Scientist: A tryptophan on one of the target's helices stands out at this site, with nanobody side chains gathered around it. The target is a peptidoglycan binding-like domain-containing protein, or possibly one domain of it.

Target sequence: MLSLGDSGPEVSELQSRLLRIPDVYAGGSVNGQYDQSLASAVARFQLWYGIRGDEDGVYGDDTRRDLESRTRDLESGT

Starting nanobody: QVQLVESGGGVVQPGRSLRLSCAASGFTNDKNEEGWYRQAPGKQRELVAWIGSDGSFTRYADSVKGRFTISRDNSKNTMYLQMNSLKPEDTAVYYCARLDLSQLIRIYWGQGTQVTVSS

The two are predicted to dock like this:
Amino acid sequence: MLSLGDSGPEVSELQSRLLRIPDVYAGGSVNGQYDQSLASAVARFQLWYGIRGDEDGVYGDDTRRDLESRTRDLESGT
Amino acid sequence: QVQLVESGGGVVQPGRSLRLSCAASGFTNDKNEEGWYRQAPGKQRELVAWIGSDGSFTRYADSVKGRFTISRDNSKNTMYLQMNSLKPEDTAVYYCARLDLSQLIRIYWGQGTQVTVSS
């Protein structure tokens, strides 16, 4: 679970995945900081894709499962 | 106290038009995004249209592209959905939604307005 105020490589991975989703994290950066901009993007993703199991703007298990399924290419042996 | 109120729903024949309105009140933040969702009986609520905070981008479900247009009038704090060429499959309760991008990320929903397209 990642939320506002968190930092580190898991936040960077979230940011990278969100940048691959159309329009959700427009102008975002991969800086490893879970700031207001990232929280807004997570909430936008949850709204647009009907994710209901997590708090608004919180990257929980349901949000991660859906996002990872849409961005599975980041898991390839590249 | 914040509130979203939908209006403009009704019963219409296929091929006709309706315009939905969503009036927002009690919000003090001008950084927001808004959209329309619909839910038919026994189905999940689905995104119909979305509009960015300054109107710089719009997003539509494939099933409504070319028929529906989302817009907003910030001077009236009101969002609109123009629904043209209505089909029976557009029958649903239509909800407006607002993503408040203030310090506390909040999603607000209206109570819904019924749109029925019957032959």
């Amino acid at each position: 679970m990642l939320s506002l105020g968190d930092s580190g490589p898991e936040v960077s991975e979230l940011q990278s995945r969100l940048l691959r989703i159309p329009d959700v994290y427009a102008g975002g950066s991969v800086n490893g900081q879970y700031d207001q901009s990232l929280a807004s993007a997570v909430a936008r993703f949850q709204l647009w894709y009907g994710i209901r199991g997590d708090e608004d703007g919180v990257y929980g298990d349901d949000t991660r499962r859906d996002l990872e399924s849409r961005t599975r290419d980041l898991e390839s042996g590249t | 106290q914040v509130q979203l109120v939908e209006s403009g729903g009704g019963v219409v024949q296929p091929g006709r038009s309706l315009r939905l309105s969503c009036a927002a009140s009690g919000f003090t933040n001008d950084k927001n995004e808004e959209g329309w969702y619909r839910q038919a009986p026994g189905k999940q609520r689905e995104l119909v249209a979305w509009i960015g905070s300054d109107g710089s981008f719009t997003r539509y479900a494939d099933s409504v592209k070319g028929r529906f247009t989302i817009s907003r009038d910030n001077s009236k704090n009101t969002m609109y959905l123009q629904m043209n060429s209505l089909k029976p499959e557009d029958t649903a309760v239509y909800y407006c939604a607002r993503l408040d991008l203030s310090q506390l990320i909040r999603i607000y929903w209206g109570q819904g307005t019924q749109v029925t397209v019957s032959s």

How should I read the comparisons?

Colleague: The structures and binding outcomes are all computer predictions, based on a model's assessment of the interface rather than on measurement. Each mutant is made from the running best, initially the starting nanobody, and compared with it. Numbering is sequential along each chain and follows no antibody scheme.

Scientist: In the binder's CDR3 loop, Leu101 rests against target Ser40, and Ser102 makes a backbone hydrogen bond to target Gln36. Are L101W and S102I together bad news for predicted binding?

Colleague: Yes, the mutant ranks worse. The model cannot place it confidently, so there are no new contacts to interpret. The bulkier side chains may crowd the helix, but neither mutation can be singled out.

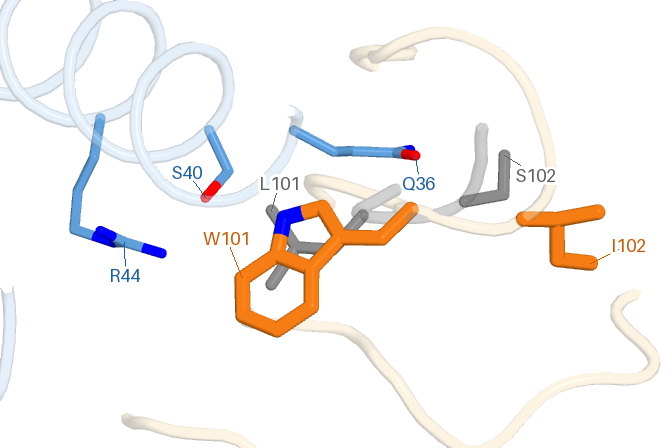
L101W and S102I near target Gln36, Ser40 and Arg44, with old side chains gray, new ones orange and target residues blue. These views use one predicted model apiece and draw its polar contacts as dashes; the text follows the consensus of the predictions, so the two can differ.

Scientist: Binder Arg59 in CDR2 lies against that tryptophan, target Trp48, while binder Gln103 has a backbone hydrogen bond to target Gln36. Do R59Y and Q103L reduce predicted affinity?

Colleague: Yes, it seems to decrease, and no reliable bound arrangement emerges. Removing a positive charge or exposing a greasy leucine could be responsible.

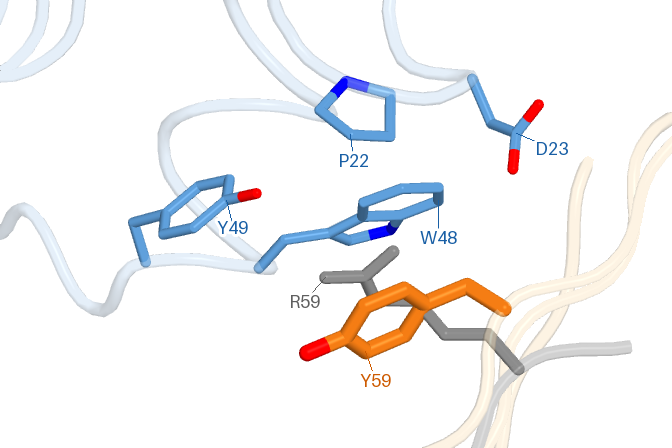
R59Y beside target Pro22, Asp23, Trp48 and Tyr49.

Scientist: Binder Glu33 in CDR1 forms a salt bridge with target Arg44. Does modelled binding survive E33L intact?

Colleague: No, it is predicted to weaken, and the placement becomes uncertain. Leucine cannot pair with arginine's positive charge, so losing the salt bridge is the likely cost.

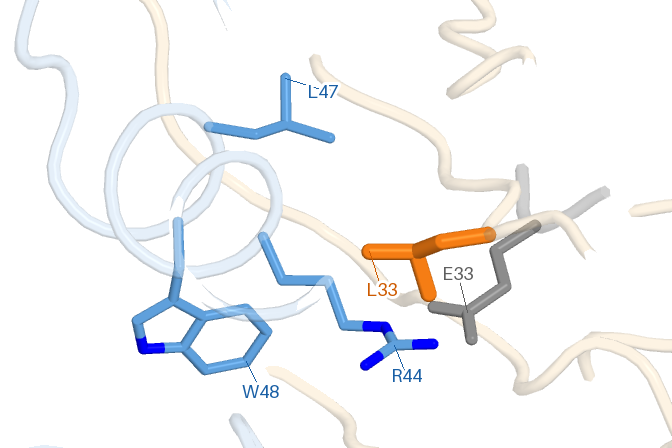
E33L beside target Arg44, Leu47 and Trp48.

Scientist: In CDR3, Leu99 touches target Arg44 and Leu47, and Ile105 touches target Ala39 and Ser40. Is L99D with I105T bad news?

Colleague: Yes, predicted binding is worse, with no dependable docking. Both mutations put polar groups where hydrocarbon meets the helix, which probably makes that patch harder to bury.

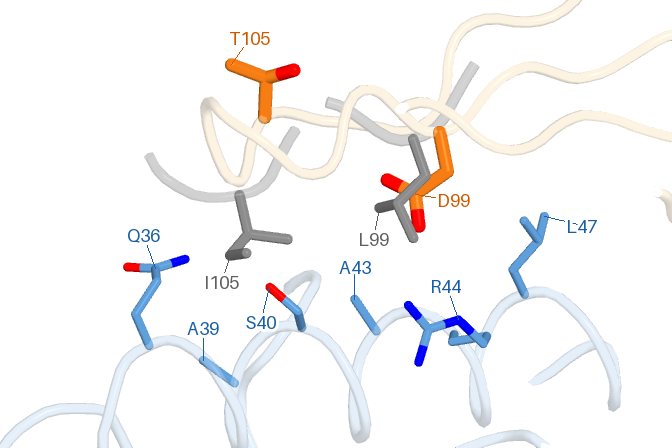
L99D and I105T among target Gln36, Ala39, Ser40, Ala43, Arg44 and Leu47.

Scientist: Does L99D alone, replacing that same leucine against target Arg44 and Leu47, reduce affinity?

Colleague: Yes, computed affinity falls even with binder Ile105 in place. The model settles on no convincing complex. Aspartate might look like a partner for the arginine, but this position seems to need nonpolar packing more than an opposite charge.

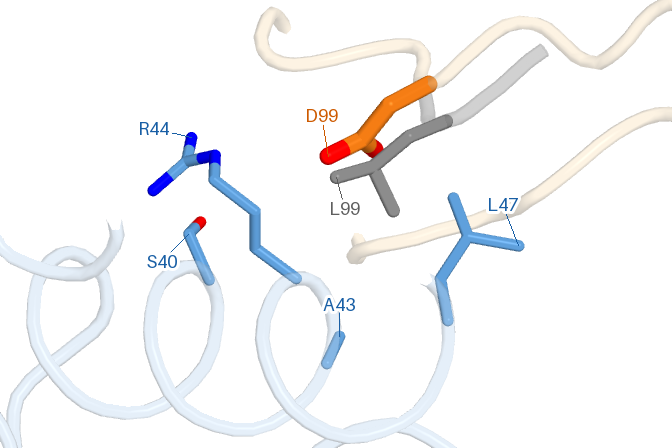
L99D near target Ser40, Ala43, Arg44 and Leu47.

Scientist: Binder Gln103 has its backbone bond to target Gln36, and binder Arg106 only grazes target Asp56. Does binding survive Q103Y with R106N?

Colleague: Yes, it is predicted to stay about the same, so the running best is unchanged. Binder Tyr103 just brushes target Gln36, and binder Asn106 makes no lasting contact. Neither original side chain appears essential here.

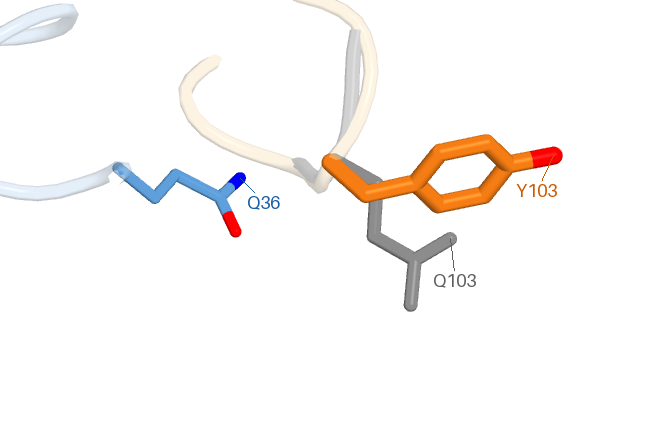
Q103Y beside target Gln36.

Scientist: Back at binder Leu99 and Ile105, which cover target Arg44, Leu47, Ala39 and Ser40, are L99M and I105N bad news?

Colleague: Yes, modelled binding worsens, and the geometry is unreliable. Methionine is nonpolar but more flexible than leucine, while asparagine brings an amide to a packing position. Either could be the cause.

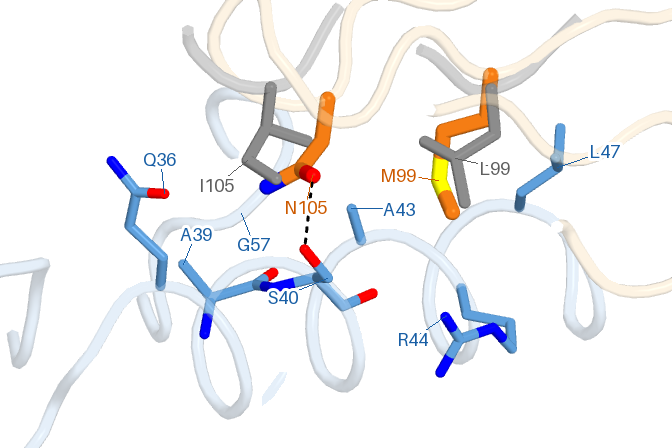
L99M and I105N near target Ala39, Ser40, Ala43, Arg44 and Leu47.

Scientist: Binder Phe57 in CDR2 leans on target Trp48, and binder Ile105 on target Ala39 and Ser40. Do F57L and I105V reduce affinity?

Colleague: No, predicted affinity seems steady, and the pair is not kept. Binder Val105 holds the same contacts, while binder Leu57 has no stable hold on the target. A smaller branched hydrocarbon apparently suffices at 105, and the phenylalanine may contribute little.

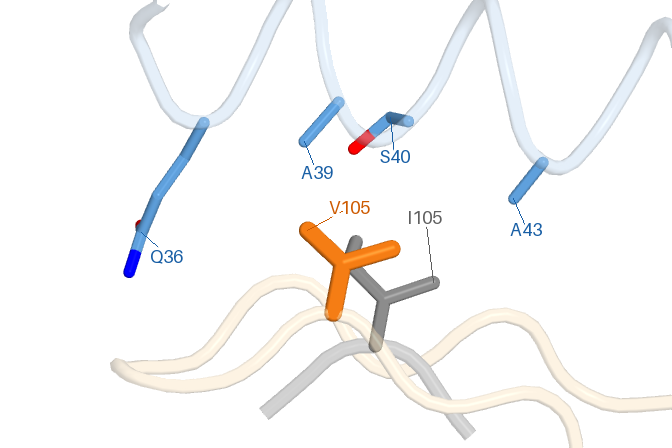
I105V beside target Gln36, Ala39, Ser40 and Ala43.

Scientist: Does binding survive L99F, which puts a ring where the binder's leucine meets target Arg44 and Leu47?

Colleague: No, it is expected to weaken, and the model offers no trustworthy fit. Since aspartate also fares worse, this position probably selects for size and shape as well as nonpolar character.

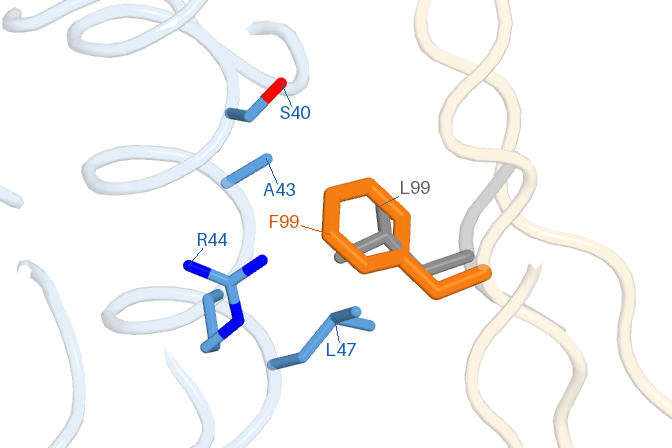
L99F near target Ser40, Ala43, Arg44 and Leu47.

Scientist: Binder Trp50 in CDR2 contacts target Leu47 and Trp48, and binder Leu101 contacts target Ser40. Is W50I with L101H bad news?

Colleague: Neither good nor bad in the prediction, so the starting design remains the running best. Binder His101 still meets target Ser40 and hydrogen-bonds to it and to Arg44, while binder Ile50 reaches only target Trp48. Binder Arg59 leaves that tryptophan, and binder Leu99 trades target Leu47 for Ala43. The new polar bonds may offset the lost packing.

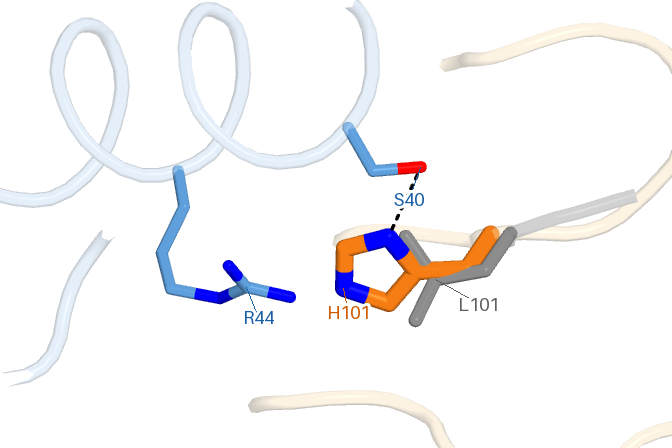
L101H beside target Ser40 and Arg44.

Scientist: Binder Ile107 in CDR3 sits against target Leu47 and Asp56. Does I107R reduce affinity?

Colleague: No, predicted affinity rises greatly, and this mutant becomes the running best. Arg107 keeps that packing, adds a salt bridge and a backbone hydrogen bond with target Asp56, and hydrogen-bonds to the backbone of target Ile51. Its long stem probably does isoleucine's job while its charged tip complements the acidic loop. Nearby, binder Leu99 gains target Ala43, binder Ile105 shifts from target Ser40 to Asp56, and binder Gln103 loses its bond to target Gln36.

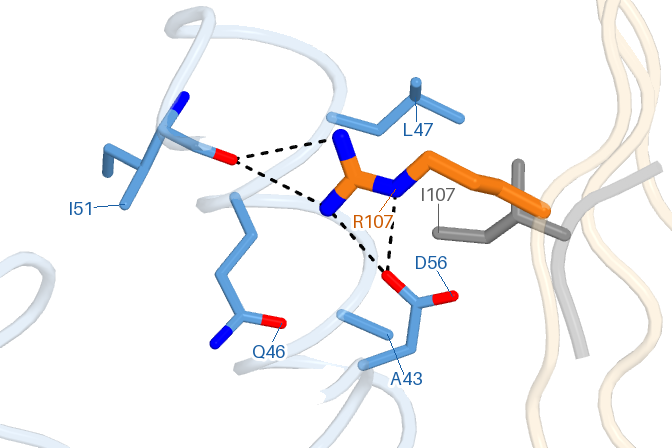
I107R among target Ala43, Gln46, Leu47, Ile51 and Asp56.

Scientist: With I107R carried forward, binder Leu99 touches target Ala43, Arg44 and Leu47, and binder Ser102 retains its backbone bond to target Gln36. Does binding survive L99Q with S102G?

Colleague: No, computed binding weakens sharply, leaving no credible placement. A polar glutamine plausibly suits the leucine's patch poorly, and glycine may loosen the loop, though their effects cannot be separated.

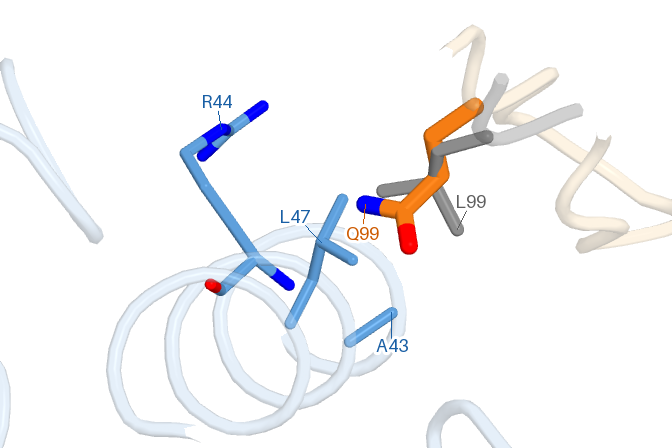
L99Q beside target Ala43, Arg44 and Leu47.

Scientist: In the running best, neither Gly52 nor Phe57 of CDR2 touches the target consistently. Are G52N and F57Y bad news?

Colleague: No, they are good news for predicted binding, and both join the running best. Binder Tyr57 lies against target Asp23 and Trp48 and hydrogen-bonds to the aspartate, while binder Ile105 regains target Ser40. Tyrosine's added hydroxyl is a plausible reason, since it could anchor the ring. Binder Asn52 has no steady contact, but an indirect contribution remains possible.

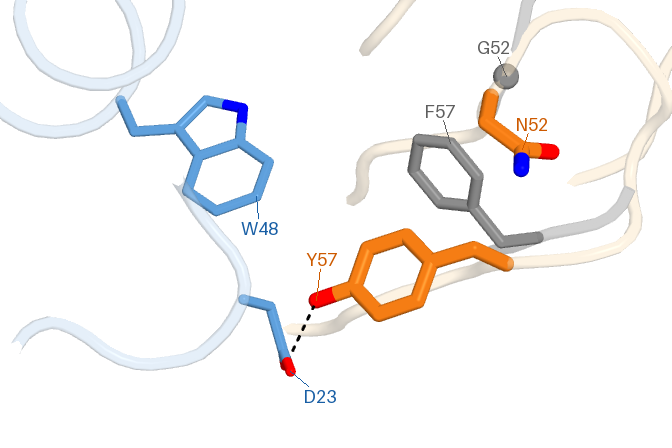
G52N and F57Y with target Asp23 and Trp48.

Scientist: Binder Tyr57 now engages target Asp23 and Trp48, while binder Arg106 skims target Asp56. Do Y57K and R106L reduce affinity?

Colleague: Yes, predicted affinity drops steeply, and the bound position is unresolved. Lysine could in principle pair with the aspartate, but it lacks a ring to lay against the tryptophan. That may explain the loss, although the leucine at 106 could share the blame.

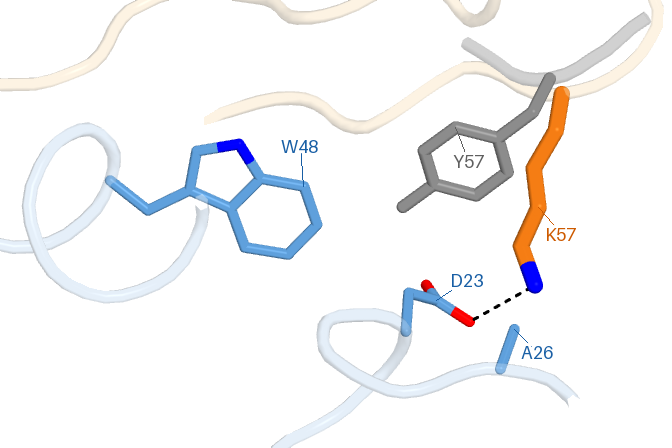
Y57K near target Asp23, Ala26 and Trp48.

Scientist: Binder Gln103 now hardly reaches target Gln36, and binder Leu104 has no regular partner on the target. Does binding survive Q103P with L104N?

Colleague: Yes, and it is predicted to improve, so both are carried forward. Neither new residue adds a contact, leaving the gain without a direct explanation. The backbone bond to target Gln36 passes from binder Ser102 to Leu101, and binder Ile105 exchanges target Ser40 for Gly57. Proline may constrain the loop usefully, and asparagine may suit an exposed position better than leucine.

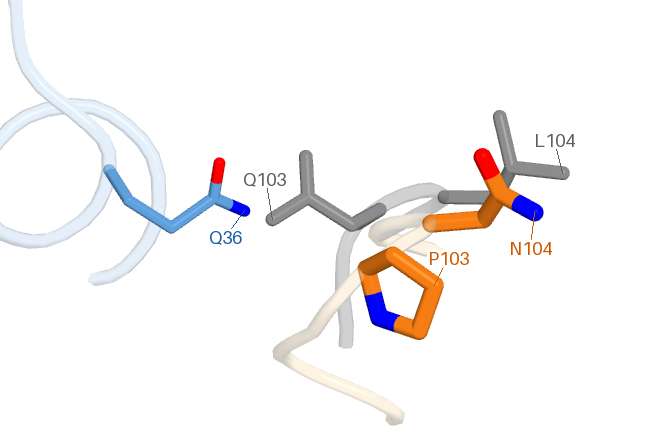
Q103P and L104N near target Gln36.

Scientist: Binder Leu101 has that backbone bond to target Gln36 and still rests on target Ser40. Is L101S bad news?

Colleague: Yes, modelled binding is worse, so the leucine stays. Serine preserves the backbone bond but loses the packing against target Ser40, which suggests that the side chain's reach matters too.

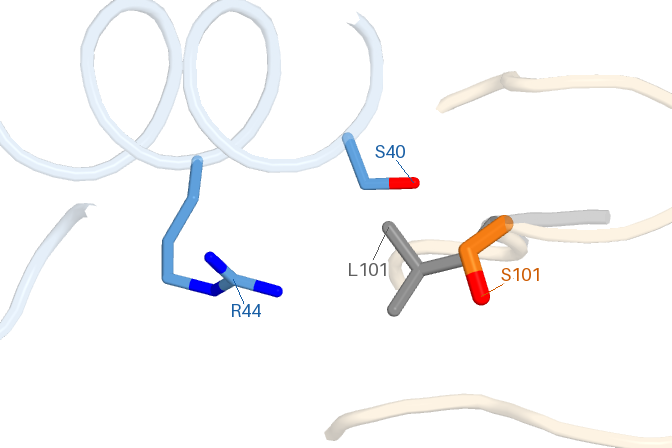
L101S beside target Ser40 and Arg44.

Scientist: Which design ranks highest overall?

Colleague: The one carrying G52N, F57Y, Q103P, L104N and I107R. Its predicted binding is far better than the starting design's, and its interface is modelled with confidence.

Final sequence: QVQLVESGGGVVQPGRSLRLSCAASGFTNDKNEEGWYRQAPGKQRELVAWINSDGSYTRYADSVKGRFTISRDNSKNTMYLQMNSLKPEDTAVYYCARLDLSPNIRRYWGQGTQVTVSS

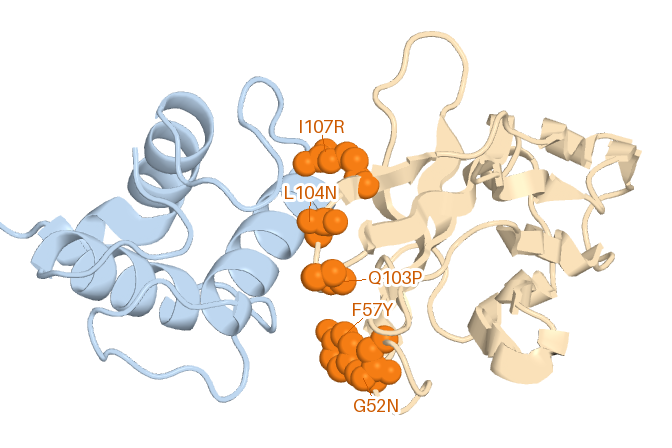
The whole final complex, with the target pale blue, the binder pale orange and side chains that differ from the start as orange spheres.

Scientist: What does this target want from a binder?

Colleague: The predictions favor a nonpolar center bordered by matched polar groups. Target Leu47 and Trp48 form that center, covered by binder Trp50 and Leu99 together with the binder's framework residues Tyr37, Leu47 and Trp109. Around it, they favor an acid at binder position 33 for target Arg44, and a long, positive arginine at 107 for target Asp56. Tyrosine at 57, introduced together with Asn52, offers a ring to target Trp48 and a hydrogen bond to target Asp23. In the final design, binder Arg59 also forms a salt bridge with that aspartate.

In CDR3, the predictions favor leucine at 99, enough side chain at 101 to reach target Ser40, and a branched hydrocarbon such as isoleucine or valine at 105. Proline and asparagine at 103 and 104 are favored as a pair, perhaps for loop shape. The predictions most clearly disfavor trading the acid at 33 for leucine, putting an acid or an aromatic ring at 99, and shrinking 101 to serine. Paired mutations also cast doubt on lysine at 57, tryptophan at 101 and polar side chains at 105.